Student: Here is the target, a multiubiquitin domain-containing protein from Propionibacteriales, or possibly one domain of it: MITATTETQKGPKHEVNLDGDVQPWPNPTITVPEIRGLAGWGEDQPVVMVDLKTNDERDLREDEVIDLKPGRGFSKKVKFKRGAK

The starting design is a 94-residue minibinder: HNDEEKRKILLRAARRMAEQLIMGFRKLIRELEKQPGSEEAKIKKAIAEEKMQEANFILEILIENEDGKLSKEELQKMLEILKIIRDVLEFLAQ

Folding the sequences together gives this model.
């Protein structure tokens, strides 16, 4: 008989907004390689964090640990620049 | 009656929707920028930027008032505005 419960709720309470796709995440923090893995982006794809209140983008460093807070999204780094208006 | 619970549910729904819409508009704007010679794309981009800014503003209000300063009615109005913004995004993304 299997000793593990069959109805264990995992309980990830965090979510990551990846270019508009929201995916569950078990930790309150995430790293850049983890973002790429969830999104299915290339291993060398530069990632930006977007402040969704202002549309400010910040290039993420490869060794950053990012807190998952309201109003944060993540995207591929593209030619679109804040203030290009 | 638990109006505080209902308010929190509406707040989370509105915040999530605003966040998803803003990222969706960013994605749409990026695609429209690939068409610099298209007047239609320029018009669509301007509309998308305007609606994204409306969603940005709503999101800022929702985050700044997480502690329940917004009434249930205010949150429902914000959700209705966000649904209209979503319809615009879906229309422009066709």
């Amino acid at each position: 008989m299997i000793t593990a419960t069959t109805e264990t709720q995992k309980g990830p309470k965090h979510e990551v907004n990846l270019d508009g796709d929201v995916q569950p995440w078990p930790n309150p923090t995430i790293t850049v390689p983890e973002i790429r893995g969830l999104a299915g982006w290339g291993e060398d794809q530069p990632v930006v964090m977007v402040d969704l209140k202002t549309n400010d983008e910040r290039d993420l460093r490869e060794d950053e640990v990012i807190d998952l807070k309201p109003g944060r999204g993540f995207s591929k780094k593209v030619k679109f620049k804040r203030g290009a208006k | 009656h638990n109006d505080e619970e209902k308010r929190k549910i509406l707040l989370r729904a509105a915040r999530r929707m605003a966040e998803q819409l803003i990222m969706g508009f960013r994605k749409l704007i990026r695609e429209l920028e690939k068409q610099p010679g298209s007047e239609e794309a320029k018009i669509k981009k301007a509309i998308a930027e305007e609606k994204m800014q409306e969603a940005n503003f709503i999101l800022e209000i929702l985050i700044e008032n997480e502690d329940g300063k917004l009434s249930k009615e205010e949150l429902q109005k914000m959700l209705e505005i966000l649904k209209i913004i979503r319809d615009v995004l879906e229309f422009l993304a066709q």

Where do they meet?

Tutor: The structures here are predictions, and every judgment about binding is computed from their interfaces rather than measured. Two binder helices lie against the target's strands and loops. On helix 1, Glu19 hydrogen-bonds to target Asn17 and Gly71, Met23 nestles among target residues including Leu52 and Phe74, and Arg26 forms a salt bridge with target Glu57. Helix 2 covers target Leu52, Lys53 and Asn55.

Student: What does the first trial, Ile22→Val/Gly24→Lys, do?

Tutor: Predicted affinity is higher, so both mutations carry forward. Binder Val22 keeps the contact with target Leu52 using one less carbon, while Lys24 reaches target Gly20 from a position that had no steady partner. Either mutation could be responsible.

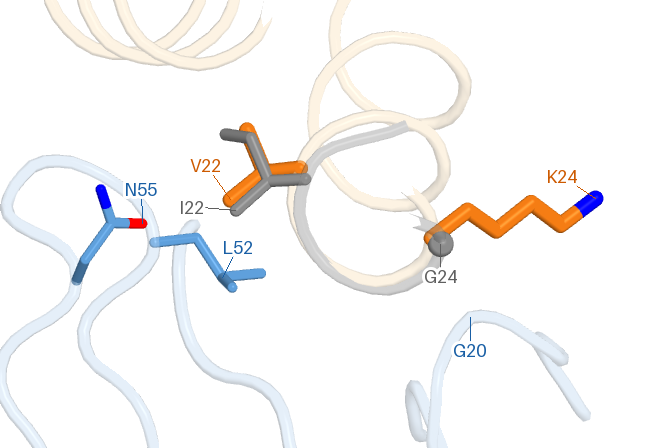
Ile22→Val/Gly24→Lys beside target Gly20, Leu52 and Asn55, with old side chains gray, new ones orange and target residues blue. The close-ups each come from a single predicted structure, whose polar contacts are dashed; the text counts only contacts that most of the models share.

Student: How about Ile43→Arg/Lys72→Ile?

Tutor: Predicted affinity is about the same, and neither is kept. These positions, on helices 2 and 3, have no steady hold on the target before or after.

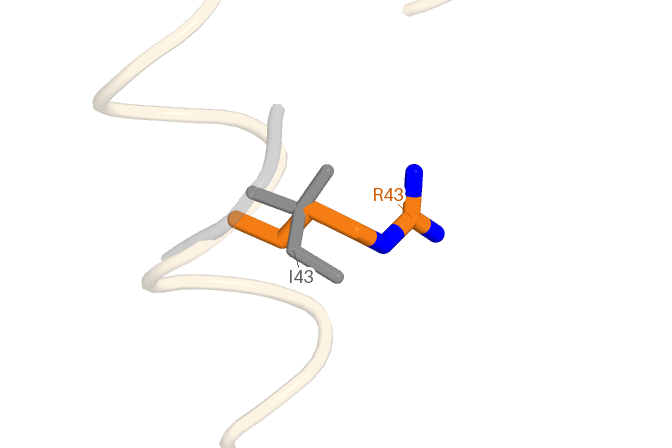
Ile43→Arg, with no target residue near enough to draw.

Student: And Asn56→Lys/Glu60→Gln, on helix 2?

Tutor: That pair lowers predicted affinity. Binder Asn56 hydrogen-bonds to target Asn55 and the backbone of Leu52, whereas lysine merely rests against target Lys53 and Thr54. Binder Met52 also loses target Asn55. Gln60 still touches target Lys53, but both mutations make the surface facing that lysine more positive, which may add to the cost of the missing bonds.

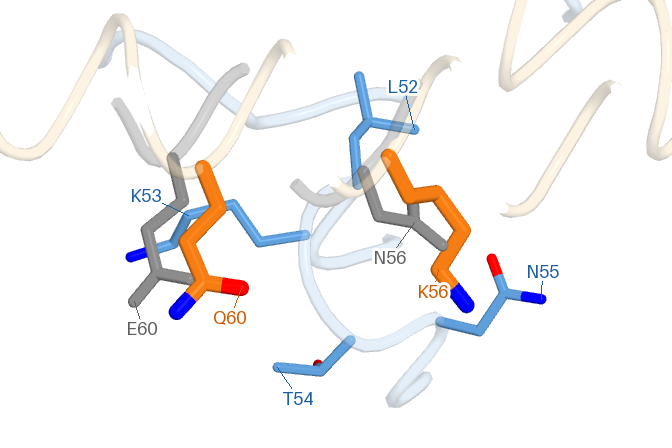
Asn56→Lys/Glu60→Gln with target Leu52, Lys53, Thr54 and Asn55.

Student: What happens with Arg16→His/Glu19→Tyr?

Tutor: Predicted affinity is far lower, and the binder cannot be placed reliably. In the best design so far, Arg16 forms a salt bridge with target Glu15, and Glu19 bonds to target Asn17 and Gly71. Disrupting these is a plausible cause, though the new contacts are unknown.

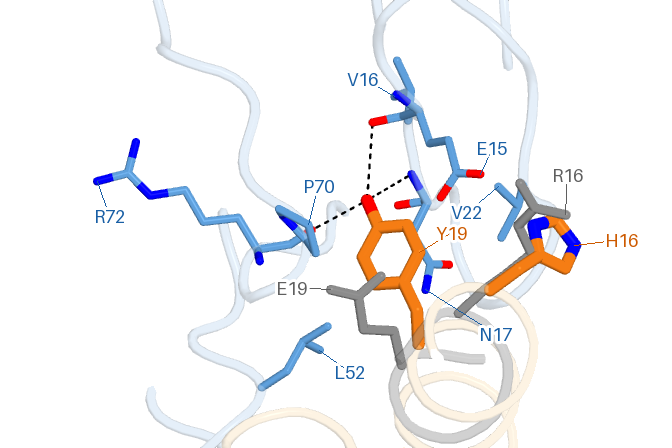
Arg16→His/Glu19→Tyr near target Glu15, Asn17, Val22 and Leu52.

Student: What about Glu19→Asp/Arg26→Tyr/Asn56→Glu?

Tutor: Again predicted affinity is much lower, with no trustworthy arrangement of the complex. Aspartate shortens the reach of binder position 19, tyrosine cannot replace the salt bridge to target Glu57, and glutamate lacks Asn56's hydrogen-bond donor. Any of these could matter.

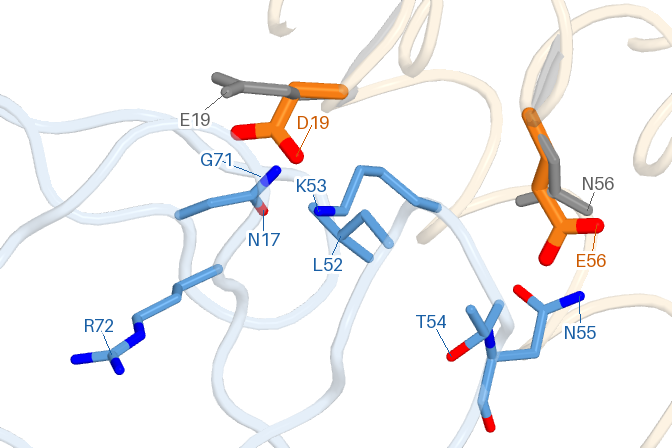
Glu19→Asp/Asn56→Glu laid onto the earlier design's pose, near target Asn17, Leu52, Asn55 and Gly71.

Student: How does Val22→Arg/Leu59→Phe/Ile63→Val fare?

Tutor: Its predicted affinity is far lower. Binder Arg22 gains hydrogen bonds to target Asn55 and the Leu52 backbone, but binder Asn56 loses its own bond to that backbone. Phe59 trades target Leu52 and Lys53 for Gly71, and Val63 gives up target Lys53 and Pro70. The new contacts apparently fail to repay those displaced.

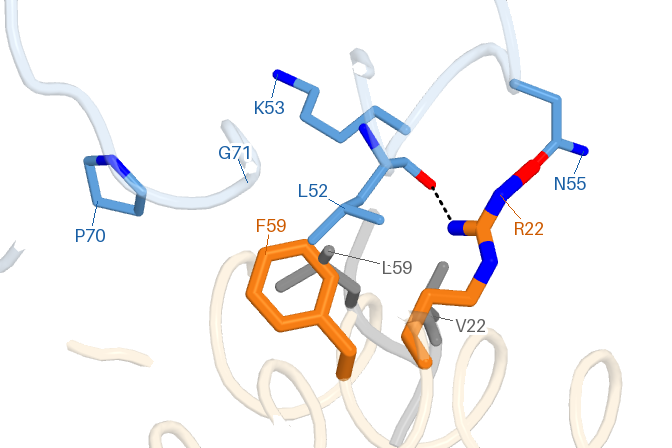
Val22→Arg/Leu59→Phe among target Leu52, Lys53, Asn55, Pro70 and Gly71.

Student: And Arg16→Lys/Arg30→Lys/Leu59→Val?

Tutor: Predicted affinity is higher, making this the best design so far. Binder Lys16 keeps the salt bridge to target Glu15 and adds contact with target Val22. Lys30 pairs with target Glu57, as Arg30 does just before this trial. Val59 holds target Leu52 but lets go of Lys53, and binder Gln20 gains a hydrogen bond to the target's Gly20 backbone. No single mutation can take the credit.

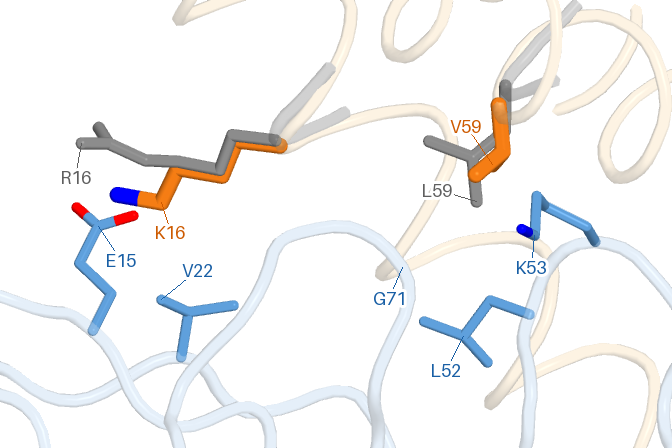
Arg16→Lys/Leu59→Val with target Glu15, Val22, Leu52 and Lys53.

Student: What does Asn56→Asp do alone?

Tutor: It leaves predicted affinity far lower. Aspartate is nearly the same shape, yet it only grazes target Leu52, Lys53 and Asn55, and the hydrogen bonds disappear. Asparagine's amide can donate a hydrogen bond to a backbone carbonyl, while a charged carboxylate cannot, which probably explains the difference.

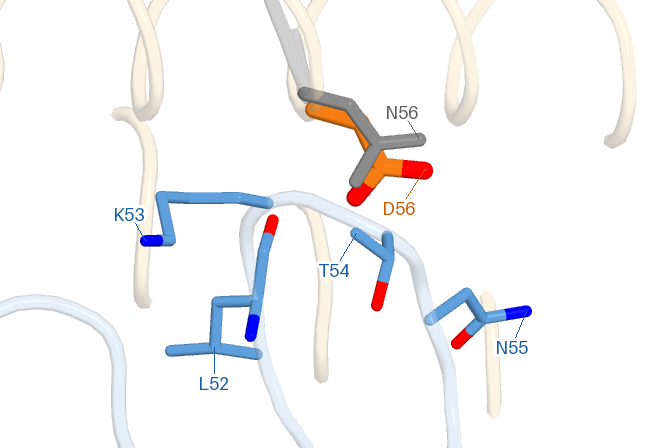
Asn56→Asp facing target Leu52, Lys53 and Asn55.

Student: What comes of Arg26→Lys/Glu66→Ser?

Tutor: Lower predicted affinity. Binder Lys26 preserves the contact with target Val50 and the salt bridge to Glu57, but lacks the hydrogen bond to target Ser75. Arginine's branched tip may serve several partners better. However, Ser66, in a binder loop, also loses a faint contact with target Pro70, so the cause isn't isolated.

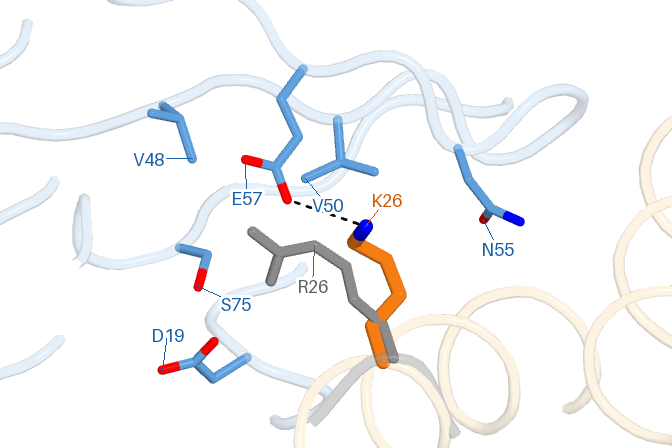
Arg26→Lys near target Val50, Glu57 and Ser75.

Student: And Arg12→Asn?

Tutor: Predicted affinity is essentially unchanged, so Arg12 stays. Neither side chain engages the target steadily in this design, and binder Lys16 loses its contact with target Val22 at no evident cost.

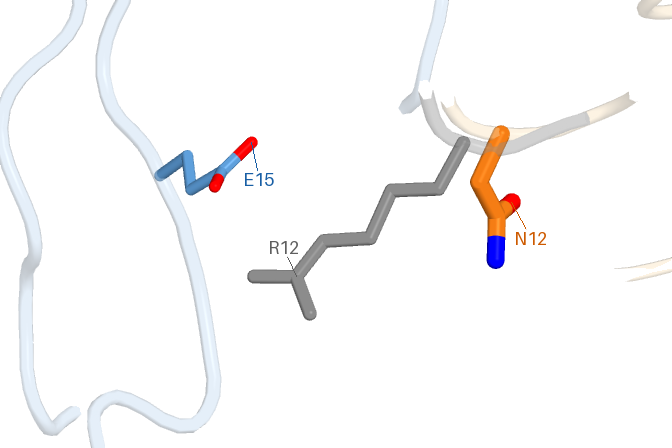
Arg12→Asn with target Glu15.

Student: How does Arg26→Ser turn out?

Tutor: Predicted affinity is much lower. Serine only brushes target Asn55, abandoning Val50, Glu57 and Ser75. Farther along the helix, binder Arg15 loses target Pro70, and Gln20 loses its bond to target Gly20. This suggests that the long, positive arginine helps seat the whole helix.

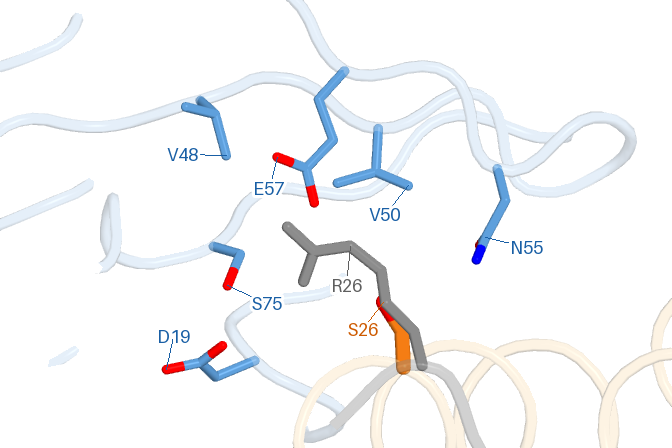
Arg26→Ser beside target Val50, Asn55, Glu57 and Ser75.

Student: What about Val22→Met in the binder?

Tutor: Predicted affinity comes out lower. Methionine still touches target Leu52 and extends to Asn55, which then loses its contacts with binder Met52 and Asn56. Although Asn56 picks up a bond to the target's Lys53 backbone, the longer side chain seems to intrude on its neighbours.

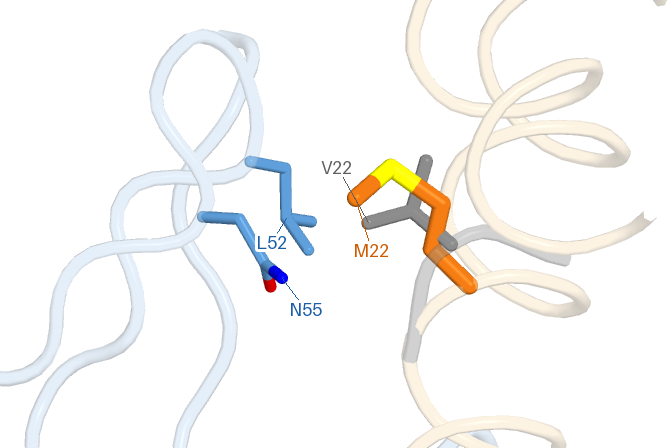
Val22→Met next to target Leu52 and Asn55.

Student: And Lys16→Ile?

Tutor: Predicted affinity is higher, and Ile16 joins the best design so far. It gives up the salt bridge and lies against target Glu15 and Val22, while binder Arg15 now pairs with Glu15. The gain may come from adding a nonpolar surface while a neighbour supplies the charge. Binder Met23 also trades target Gly20 for Asn17, and one possible drawback appears: binder Glu19 sits close to the similarly charged target Glu15.

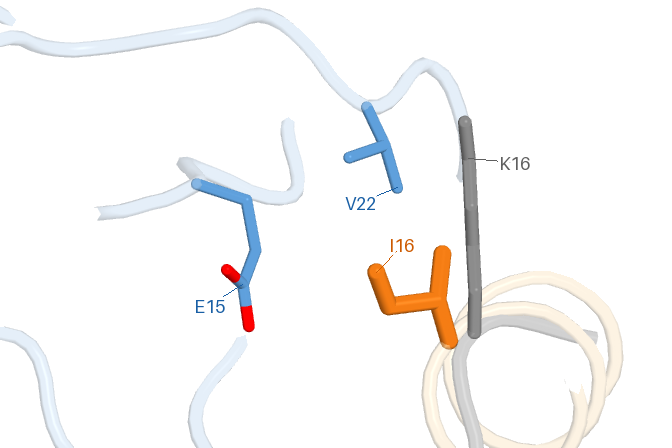
Lys16→Ile with target Glu15 and Val22.

Student: What does Arg12→Tyr/Val59→Phe give?

Tutor: Far lower predicted affinity. By now binder Arg12 also forms a salt bridge with target Glu15, which tyrosine can only lean on. Phe59 leaves target Leu52 for Lys53, Pro70 and Gly71, while binder Met52, Asn56 and Ile63 each lose a contact. Both trials containing Phe59 disturb helix 2's contacts, suggesting the ring is too bulky, though neither tests it alone.

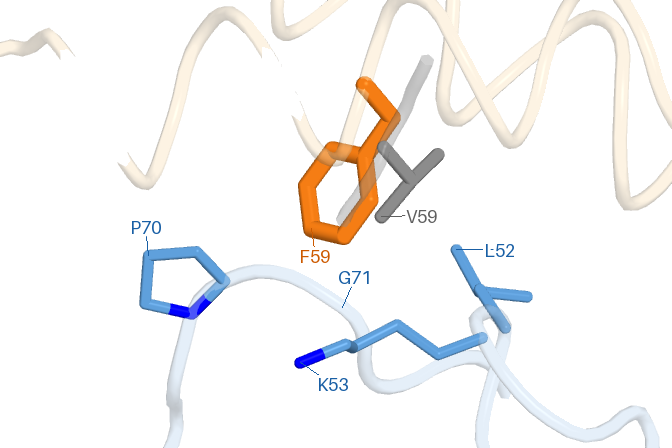
Val59→Phe among target Leu52, Lys53, Pro70 and Gly71.

Student: How about Arg15→Leu/Ile16→Arg/Val22→Ile?

Tutor: Here predicted affinity is lower. Binder Leu15 loses the salt bridge to target Glu15 and scarcely reaches Pro70. Arg16 pairs with Glu15 but no longer covers target Val22, and binder Ile22 keeps target Leu52. The losses point toward positions 15 and 16 without clearing position 22.

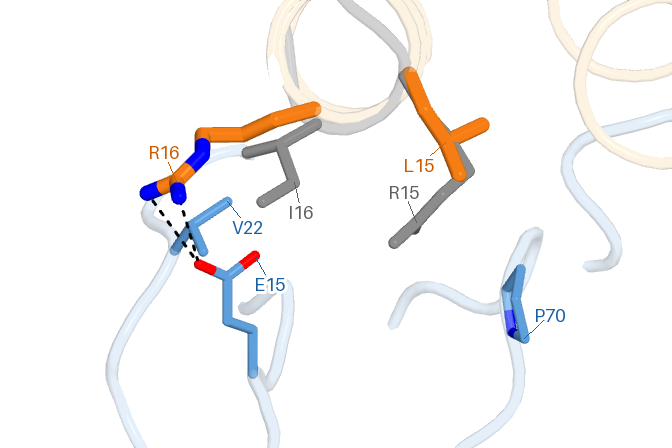
Arg15→Leu/Ile16→Arg near target Glu15, Val22 and Pro70.

Student: What happens with Met23→Lys?

Tutor: Predicted affinity is far lower, and no dependable binding position emerges. Binder Met23 fits among target Asn17, Asp19, Val50, Leu52, Gly73 and Phe74. Lysine is similarly long and flexible, but burying its charge in this partly hydrophobic patch is probably costly, even with Asp19 nearby.

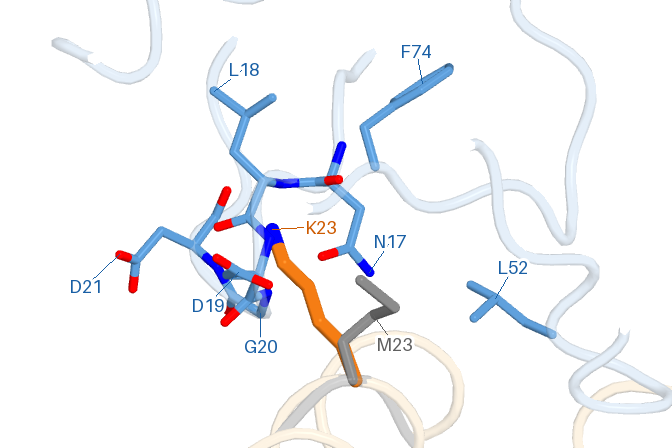
Met23→Lys laid onto the earlier design's pose, near target Asn17, Asp19, Leu52 and Phe74.

Student: And Glu19→Asn/Met23→Trp/Arg26→Asp?

Tutor: Together they give much lower predicted affinity and leave the binder's placement uncertain. Asn19 may fall short of target Gly71, Trp23 may overfill methionine's space, and Asp26 would put a negative charge near target Glu57. Their effects can't be separated.

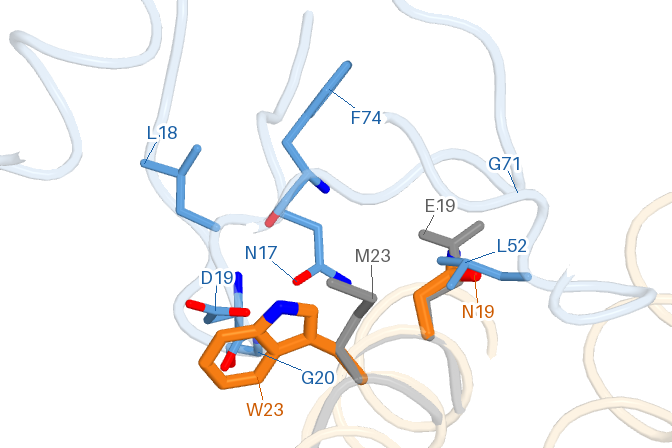
Glu19→Asn/Met23→Trp laid onto the earlier design's pose, near target Asn17, Leu52, Gly71 and Phe74.

Student: What about Glu19→Leu/Lys24→Leu/Asn56→Thr?

Tutor: Predicted affinity is far lower, with a complex too uncertain to read contacts from. Leucine's side chain cannot hydrogen-bond at binder position 19, and threonine lacks Asn56's amide. Both are plausible causes, while the effect of replacing Lys24 beside target Gly20 is unknown.

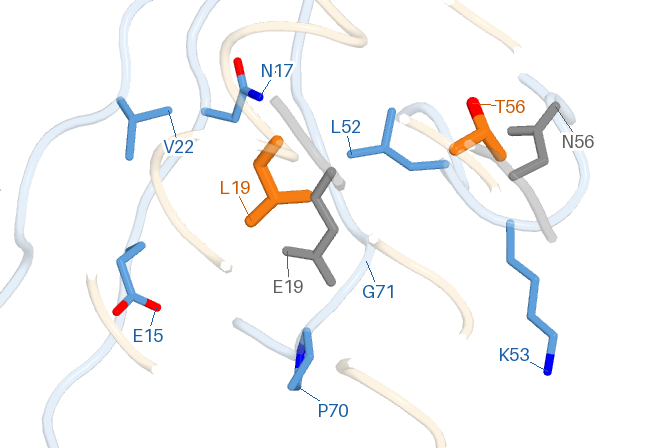
Glu19→Leu/Asn56→Thr with target Asn17, Leu52, Lys53 and Gly71.

Student: Which design is best overall?

Tutor: The one carrying Arg16→Ile/Ile22→Val/Gly24→Lys/Arg30→Lys/Leu59→Val. Its predicted affinity is far higher than the starting design's, and its interface is modelled with confidence.

Its sequence is: HNDEEKRKILLRAARIMAEQLVMKFRKLIKELEKQPGSEEAKIKKAIAEEKMQEANFIVEILIENEDGKLSKEELQKMLEILKIIRDVLEFLAQ

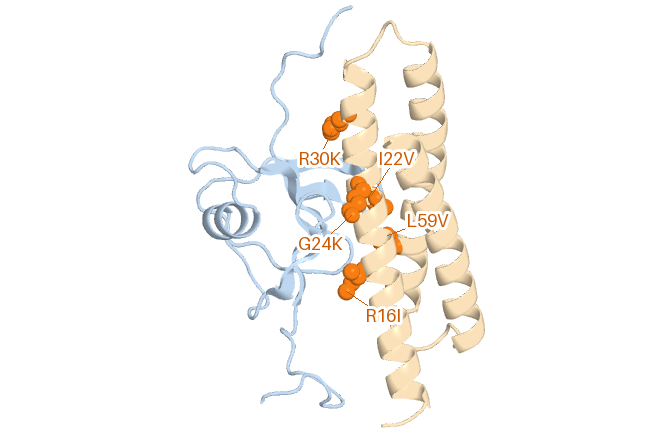
The whole final complex, with the target pale blue, the binder pale orange and side chains that differ from the start as orange spheres.

Student: So what does this target want from a binder?

Tutor: The predictions most clearly favor three binder residues, each tested alone. Met23 supplies a flexible, nonpolar side chain beside target Leu52 and Phe74. Arg26 brings length and positive charge to target Val50, Glu57 and Ser75. Asn56 offers a neutral amide to target Asn55 and the Leu52 backbone. Binder Glu19 also looks worth keeping, although its replacements always come with other mutations.

Around that core, they favor isoleucine at binder position 16 against target Val22, with nearby arginines pairing with target Glu15. Compact valines at binder positions 22 and 59 appear to suit target Leu52. Binder Lys24 and Lys30 belong to improved designs, but their individual value is unknown.

They disfavor a charge at binder positions 23 or 56, a short side chain at 26, and probably extra bulk at 22 or 59, where new contacts tend to displace those their neighbours already make.